The surface this binder covers on its target, a polyketide cyclase from Actinomycetota, has three parts: the edge of the N-terminal strand, a helical stretch rich in small and nonpolar residues, and a neighbouring, mostly hydrophobic patch of strands and loops.

Target sequence: MGTVRRFGFIECDADTVWAFVGAPERLHEWFPITSCRVEGNKRWIVLAAGITFEEDIVTLDHDLRRFQYKIVNNPLITFHLGTVDVIPDGPNRCLLMYSTDMEPEVLALPIGGAAGVGIAKVKEMFDRK

Starting minibinder, 63 residues: VKLRFNNASVDPRALEVLERIVEKVREKYGPELAEKFARFLNAGEFADEAERDLEIFFELYSN

Backbone model:
Amino acid sequence: MGTVRRFGFIECDADTVWAFVGAPERLHEWFPITSCRVEGNKRWIVLAAGITFEEDIVTLDHDLRRFQYKIVNNPLITFHLGTVDVIPDGPNRCLLMYSTDMEPEVLALPIGGAAGVGIAKVKEMFDRK
Amino acid sequence: VKLRFNNASVDPRALEVLERIVEKVREKYGPELAEKFARFLNAGEFADEAERDLEIFFELYSN
């Protein structure tokens, strides 16, 4: 099992950040993808050049501020679990964590790169000036 | 920039596959793009190019 964890402190309260990153249909606003669509417990994402992934939403817990998803129906991927957590650190700051568990293990690394980009985007959008 | 995989745990054979992909990027797109690509994989750098870097990765991994 390959695993990658990316994280960053966001200078914004946890509830405000969670309202954004805990909305699965808004992923393209911060993760480096072209578009996404959510219907029920399914999400479809489109990368550049039309590469697509189908995903199951497996955890969306607004009390824990945790979102988990799995890529499904992909011949390159035998296992995937993506996890997004927002953890309060006082009233005006939070920790955004994005991890990926994956097989084949090499595939965790590009997703980890994308997660790092996404976290930096969230900081740009939400950090107090 | 060297490959660094902080906050990651992968089988050493996965690193061999990744190194081959980075070398293919160097051969096809040149050393400058390959260095940026490696930094994207290591730490999520160069956000403006990240969508393209993902596309390149999956294209080369699939072929």

The binder lays a loop along the strand edge and sets three helices against the rest. All structures and binding effects here are computed, not measured. Each mutant is built on the best design so far and compared with it, and changes always refer to the binder.

## Mutant 1: F57W

Problem: Phe57, in the binder's third helix, rests against the target's Leu107 and Pro110. What does a larger ring do there?

Solution: F57W is predicted to diminish binding. The mutant has no reliable modelled placement, so crowding by tryptophan is only a guess.

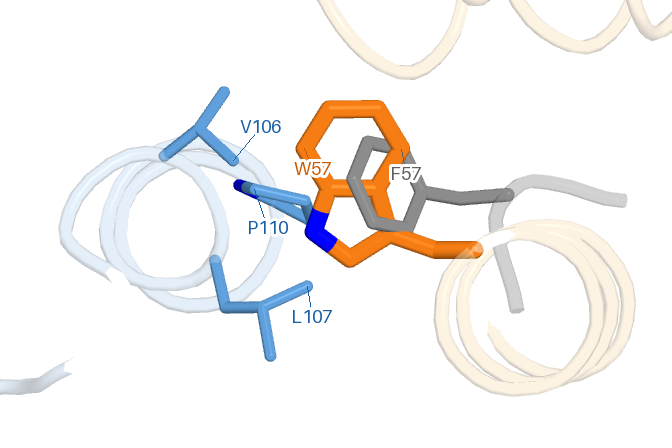
F57W near target Val106, Leu107 and Pro110, with the old side chain gray, the new one orange and target residues blue. Throughout, dashed lines are the polar contacts of just the one model drawn; the text goes by what most predictions agree on, which may be fewer bonds.

## Mutant 2: D11H and G44H

Problem: In the binder's loops, the Asp11 backbone hydrogen-bonds to target Glu105, while Gly44 grazes target Gly113, Gly116 and Val117. What if both become histidine?

Solution: The pair is predicted to diminish binding, and the complex is uncertain. Position 44 may lack room for a ring, but either change could be responsible.

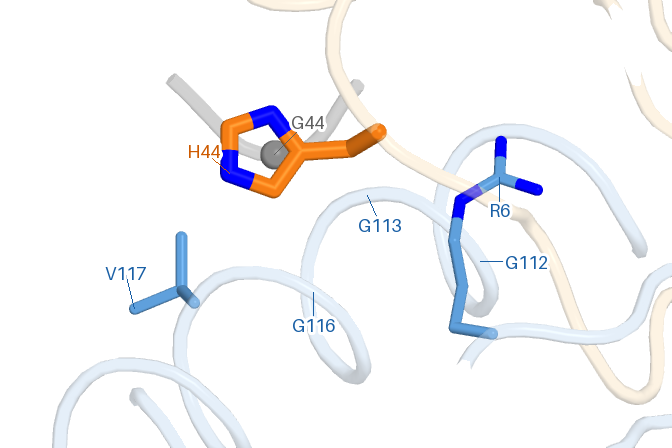
G44H overlaid on the earlier pose, near target Arg6, Gly113, Gly116 and Val117.

## Mutant 3: N42E

Problem: Binder Asn42, in the second helix, hydrogen-bonds through its backbone to target Arg6. How does an acidic side chain fare?

Solution: Predicted binding diminishes. Glutamate offers the same backbone atoms, and there are no dependable contacts to explain the loss.

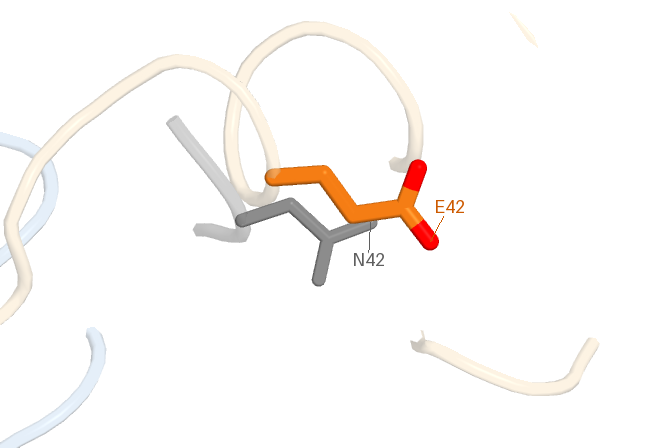
N42E overlaid on the earlier pose, with no target residue close enough to draw.

## Mutant 4: V10H and V17M

Problem: Val10 in the binder's loop touches target Glu105, and Val17 in its first helix meets target Val106. What happens with histidine and methionine, respectively?

Solution: Together they are predicted to diminish binding. No clear arrangement emerges, and their effects cannot be separated.

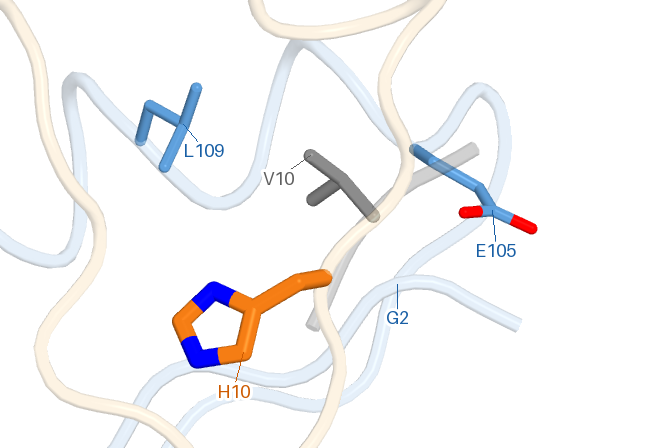
V10H overlaid on the earlier pose, beside target Gly2, Glu105 and Leu109.

## Mutant 5: V10Y and A14D

Problem: Binder Val10 and first-helix Ala14 both touch target Glu105, and the alanine also meets target Val106. How do tyrosine and aspartate compare?

Solution: This mutant is predicted to diminish binding, with its placement unresolved. Aspartate might repel the target glutamate, or tyrosine might fit poorly.

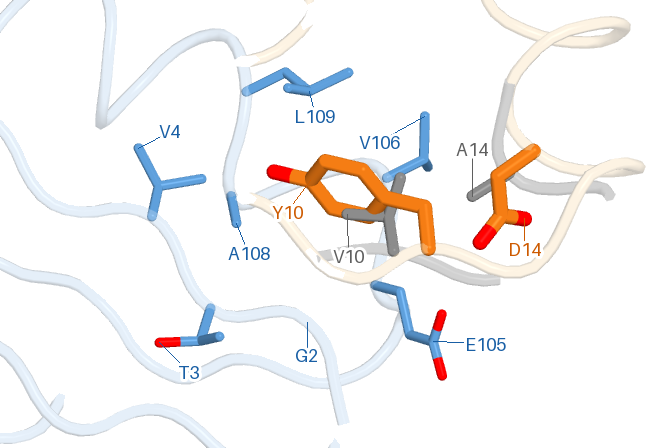
V10Y and A14D near target Val4, Glu105, Val106 and Leu109.

## Mutant 6: F40M and E51F

Problem: Phe40 in the binder's second helix covers target Gly113, Ala114 and Val117. Glu51 in its third touches target Pro32, Ile33 and Ala48 and hydrogen-bonds to Thr34. What do F40M and E51F do?

Solution: They are expected to diminish binding. With no trustworthy structure, losing the flat ring and losing the hydrogen bonds are both possible causes.

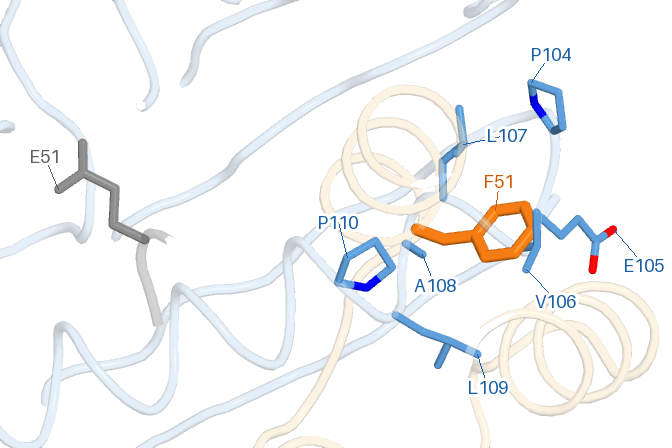
E51F overlaid on the earlier pose, with target residues Pro104 through Pro110.

## Mutant 7: V10L and A43D

Problem: Binder Val10 leans on target Glu105, and Ala43, in another binder loop, just brushes target Arg6. What comes of leucine and aspartate here?

Solution: The pair is predicted to boost binding greatly, replacing the start as the best design so far. Leu10 reaches target Gly2 and Leu109 as well as Glu105, while Asp43 still hardly meets the arginine. The binder's Leu41 backbone also gains a hydrogen bond to target Arg6. Leucine's longer nonpolar reach is a plausible reason, though this mutant does not isolate it.

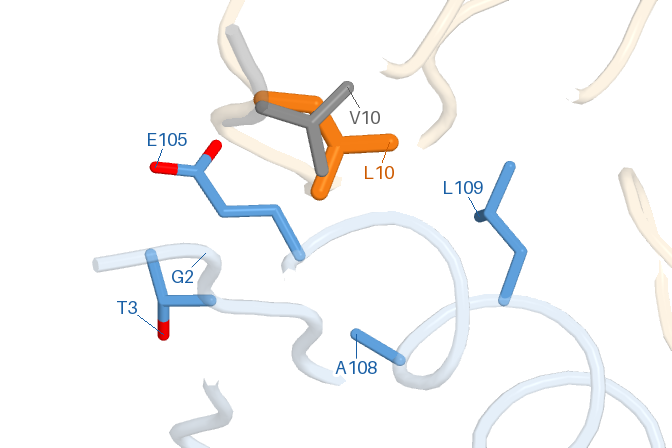
V10L beside target Gly2, Glu105 and Leu109.

## Mutant 8: E51R and F58W

Problem: On the binder's third helix, Glu51 hydrogen-bonds to target Thr34 and Ala48, and Phe58 touches target Phe53 and Pro110. What if the charge flips and the ring grows?

Solution: Predicted binding diminishes sharply. Arg51 keeps only a contact with target Ile33, while Trp58 spreads over target Ile51, Phe53, Leu76 and Leu107. The lost hydrogen bonds may matter, or the larger ring may disturb the fit.

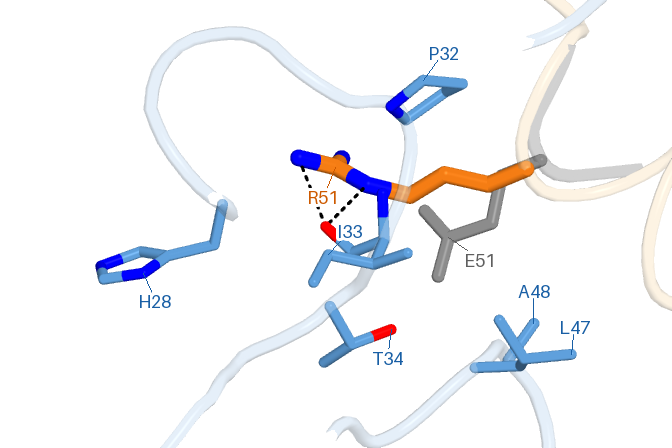
E51R near target Pro32, Ile33, Thr34 and Ala48.

## Mutant 9: L10S and F57W

Problem: Binder Leu10 contacts target Gly2, Glu105 and Leu109, and binder Phe57 contacts target Val106, Leu107 and Pro110. How does shrinking one and enlarging the other play out?

Solution: It is predicted to diminish binding greatly, leaving no convincing complex. F57W is already unfavorable alone in the starting design, and serine probably gives up leucine's nonpolar contacts.

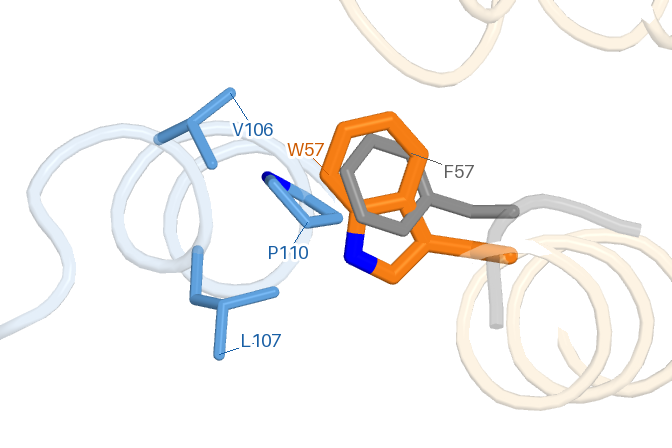
F57W beside target Val106, Leu107 and Pro110.

## Mutant 10: F5P

Problem: In the best design so far, Phe5 of the binder's loop makes no consistent target contact. What does proline do in its place?

Solution: F5P brings a large predicted boost in binding and is carried forward. Pro5 settles on target Leu109. Elsewhere, binder Asn7 meets target Phe7, binder Phe40 reaches target Pro110, and binder Gly44 forms a backbone hydrogen bond with target Val117. Proline restricts backbone rotation, so it may hold the loop in a shape that suits the strand edge.

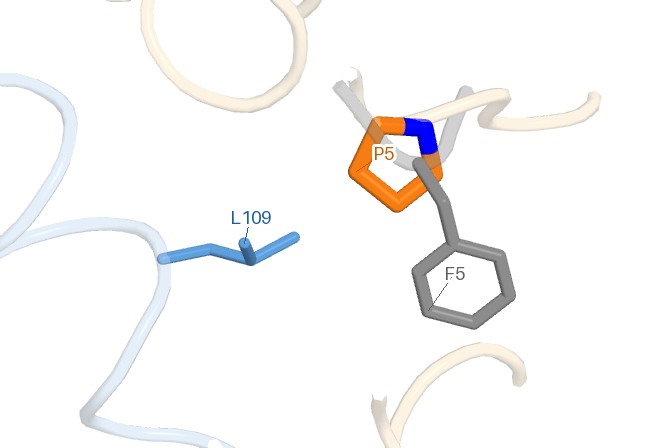
F5P next to target Leu109.

## Mutant 11: N6K

Problem: The next residue in the binder's loop, Asn6, makes a backbone hydrogen bond to target Arg6. Does lysine make a difference?

Solution: Predicted binding is essentially unchanged, and asparagine stays. Lys6 keeps the bond, presumably because it does not involve the binder's side chain.

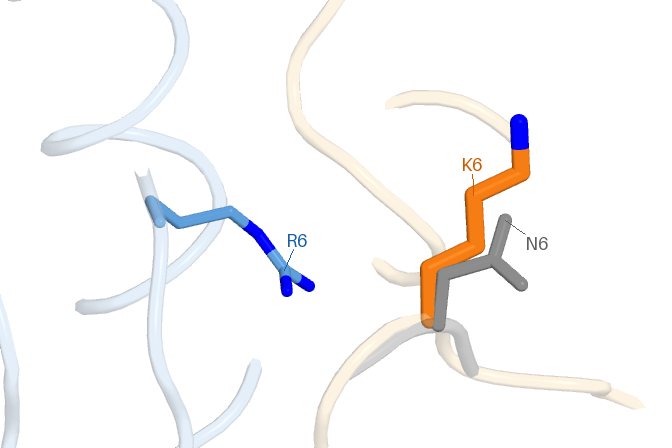
N6K next to target Arg6.

## Mutant 12: F40Y and L54K

Problem: Binder Phe40 lies over target Pro110, Gly113, Ala114 and Val117, while third-helix Leu54 meets target Leu47, Pro110 and Ala114. What follows from adding a hydroxyl and a positive charge?

Solution: The changes are predicted to diminish binding severely. The binder cannot be placed with confidence, but burying polar groups against this nonpolar surface is likely to be costly.

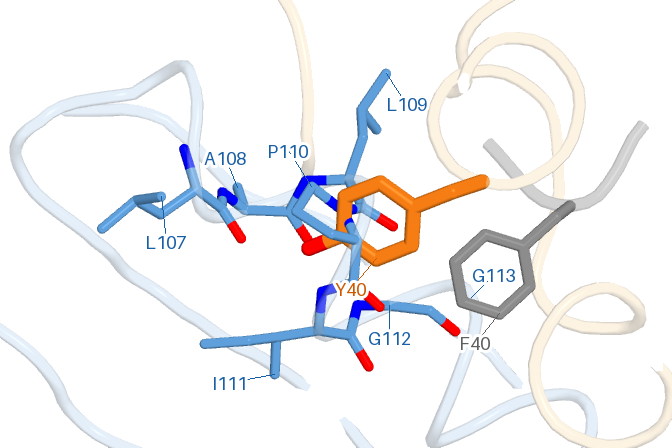
F40Y overlaid on the earlier pose, with target residues Leu107 through Gly113.

## Mutant 13: S9H and L10N

Problem: Binder Ser9 pairs backbone to backbone with target Thr3, and binder Leu10 touches target Glu105 and Leu109. How does the loop respond to histidine and asparagine?

Solution: Modelled binding is greatly diminished. Neither new residue holds a steady contact, and the loop loses its hydrogen bonds to target Arg5 and Arg6. It appears to peel away from the strand, even as the third helix gains contacts with target Leu47.

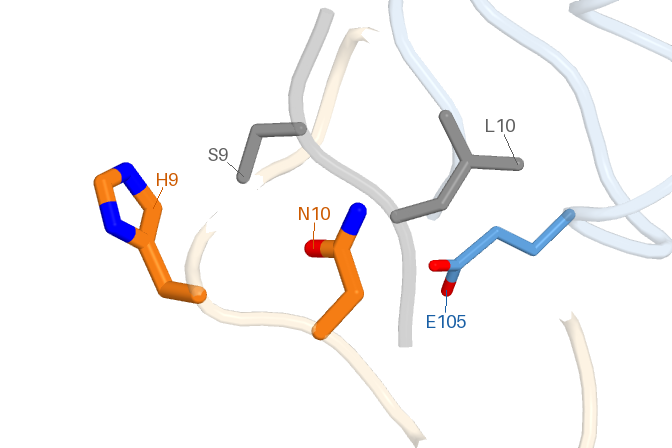
S9H and L10N near target Glu105, with the earlier binder overlaid on the new pose.

## Mutant 14: A8L

Problem: Ala8 in the binder's loop sits against target Val4. What does a longer nonpolar side chain bring?

Solution: A8L is predicted to diminish binding strongly. Leu8 adds a contact with target Leu109, but the contacts that binder Asn7, Phe40 and Gly44 gained with F5P disappear. The extra bulk may push the binder slightly out of its seat.

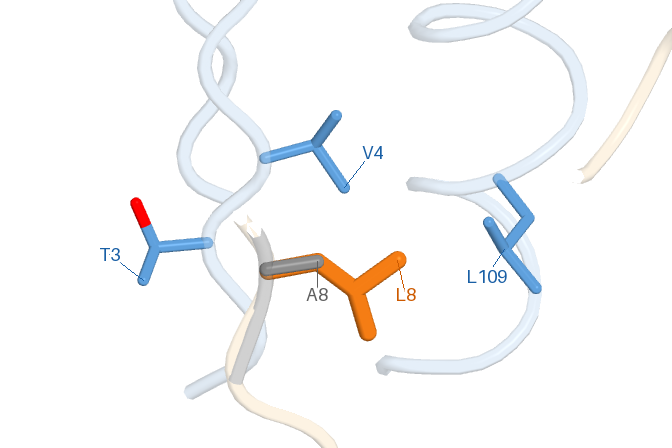
A8L among target Thr3, Val4 and Leu109.

## Mutant 15: D11I and F57E

Problem: Binder Asp11 bonds through its backbone to target Glu105, bringing like charges close, and binder Phe57 rests on target Leu107 and Pro110. What if the first becomes nonpolar and the second acidic?

Solution: Binding is expected to diminish steeply, and the geometry is unresolved. Any relief from repulsion may be outweighed by putting glutamate on a hydrophobic patch.

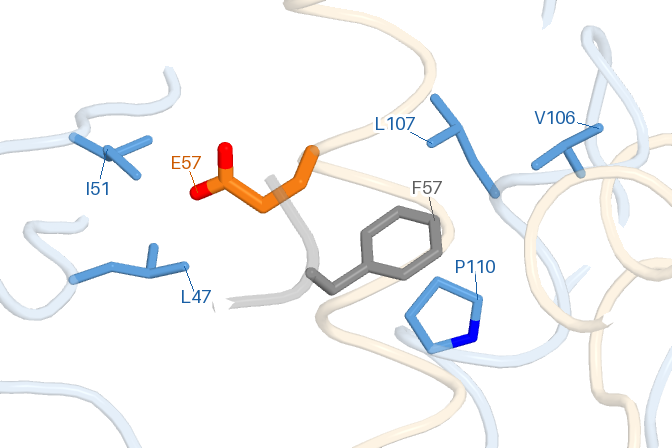
F57E overlaid on the earlier pose, near target Val106, Leu107 and Pro110.

## Mutant 16: N42E and D43A

Problem: Target Arg6 hydrogen-bonds to the backbone of binder Asn42 and only skims binder Asp43. What happens when the negative charge moves back one position?

Solution: The move is predicted to boost binding, and both changes are kept. Glu42 retains the backbone bond and binder Leu54 gains target Pro32, although binder Glu51 loses its bond to the backbone of target Thr34. The contacts offer no clear explanation. Mutant 3 has the same Glu42 and Ala43, so the benefit seems to depend on the rest of the binder.

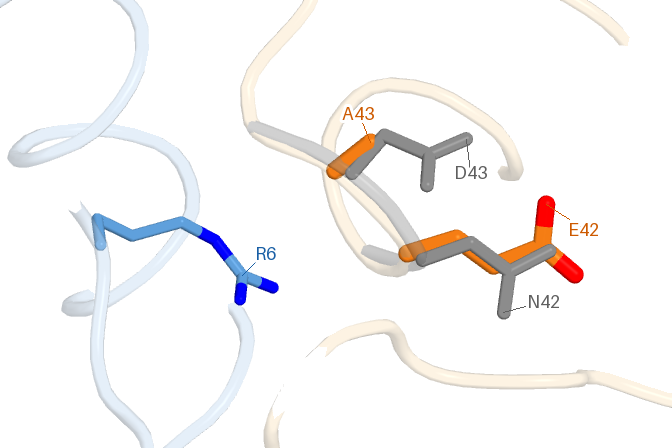
N42E and D43A beside target Arg6.

## Mutant 17: L10V

Problem: Binder Leu10 lies against target Glu105 and Leu109. How does the original valine fare in this background?

Solution: On its own, L10V is predicted to diminish binding greatly. Val10 makes no lasting contact, binder Asn7 loses target Phe7, and binder Leu54 and Phe58 lose target Leu47. Valine seems too short to anchor the loop, which supports a role for leucine in mutant 7.

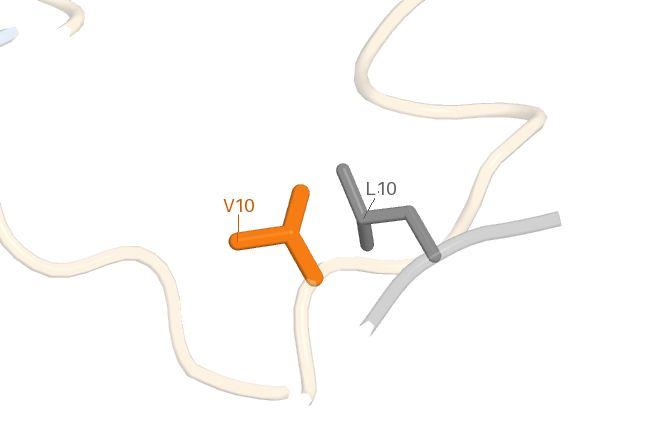
L10V with the earlier binder overlaid on the new pose and no target residue close enough to draw.

## Mutant 18: N6K

Problem: Binder Asn6 still bonds through its backbone to target Arg6. What does lysine do now that the binder carries Glu42 and Ala43?

Solution: Here N6K is predicted to diminish binding sharply. The backbone bond survives, but third-helix contacts with target Pro32, Leu47 and Val117 thin out. Repulsion from the arginine alone would not explain the neutral result in mutant 11, so context again appears to matter.

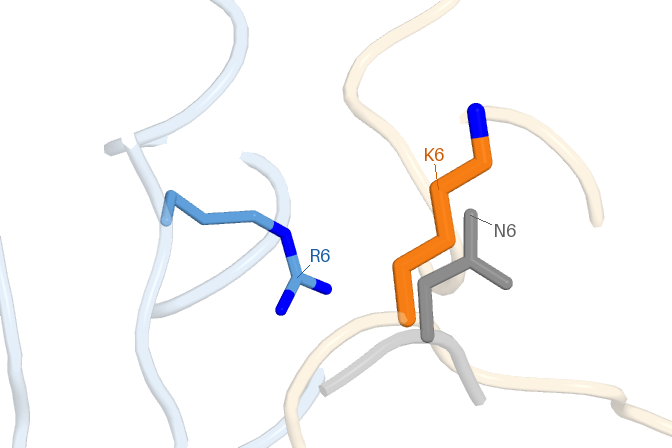
N6K beside target Arg6.

## What this target wants

The best design overall is mutant 16, which differs from the start by F5P, V10L and N42E. It is predicted to bind far better, with a confidently modelled interface.

Final sequence: VKLRPNNASLDPRALEVLERIVEKVREKYGPELAEKFARFLEAGEFADEAERDLEIFFELYSN

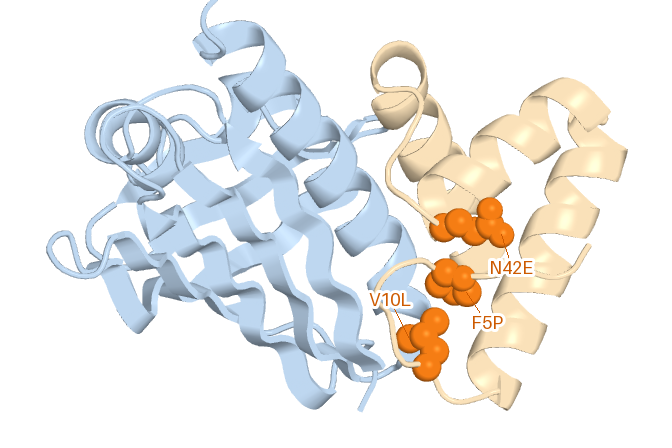
The final complex, with the target pale blue, the binder pale orange and side chains that differ from the start as orange spheres.

Along the strand edge, the predictions favor a binder loop whose backbone hydrogen-bonds to target Thr3, Arg5 and Arg6. That loop does best with proline at position 5, a small alanine at 8 and leucine at 10, long enough to reach target Leu109. Asparagine is safer than lysine at 6. Near target Arg6, binder Glu42 with Ala43 is favored only in the design that also has Pro5 and Leu10.

Over the target's helical stretch and the neighbouring patch, the predictions favor keeping the binder's nonpolar Phe40, Leu54, Phe57 and Phe58, along with Glu51, though most of that evidence comes from paired changes. They argue against charges in this hydrophobic cluster, short or polar residues at 10, and extra bulk at 8 or 57. A larger side chain can touch more of the target and still diminish predicted binding.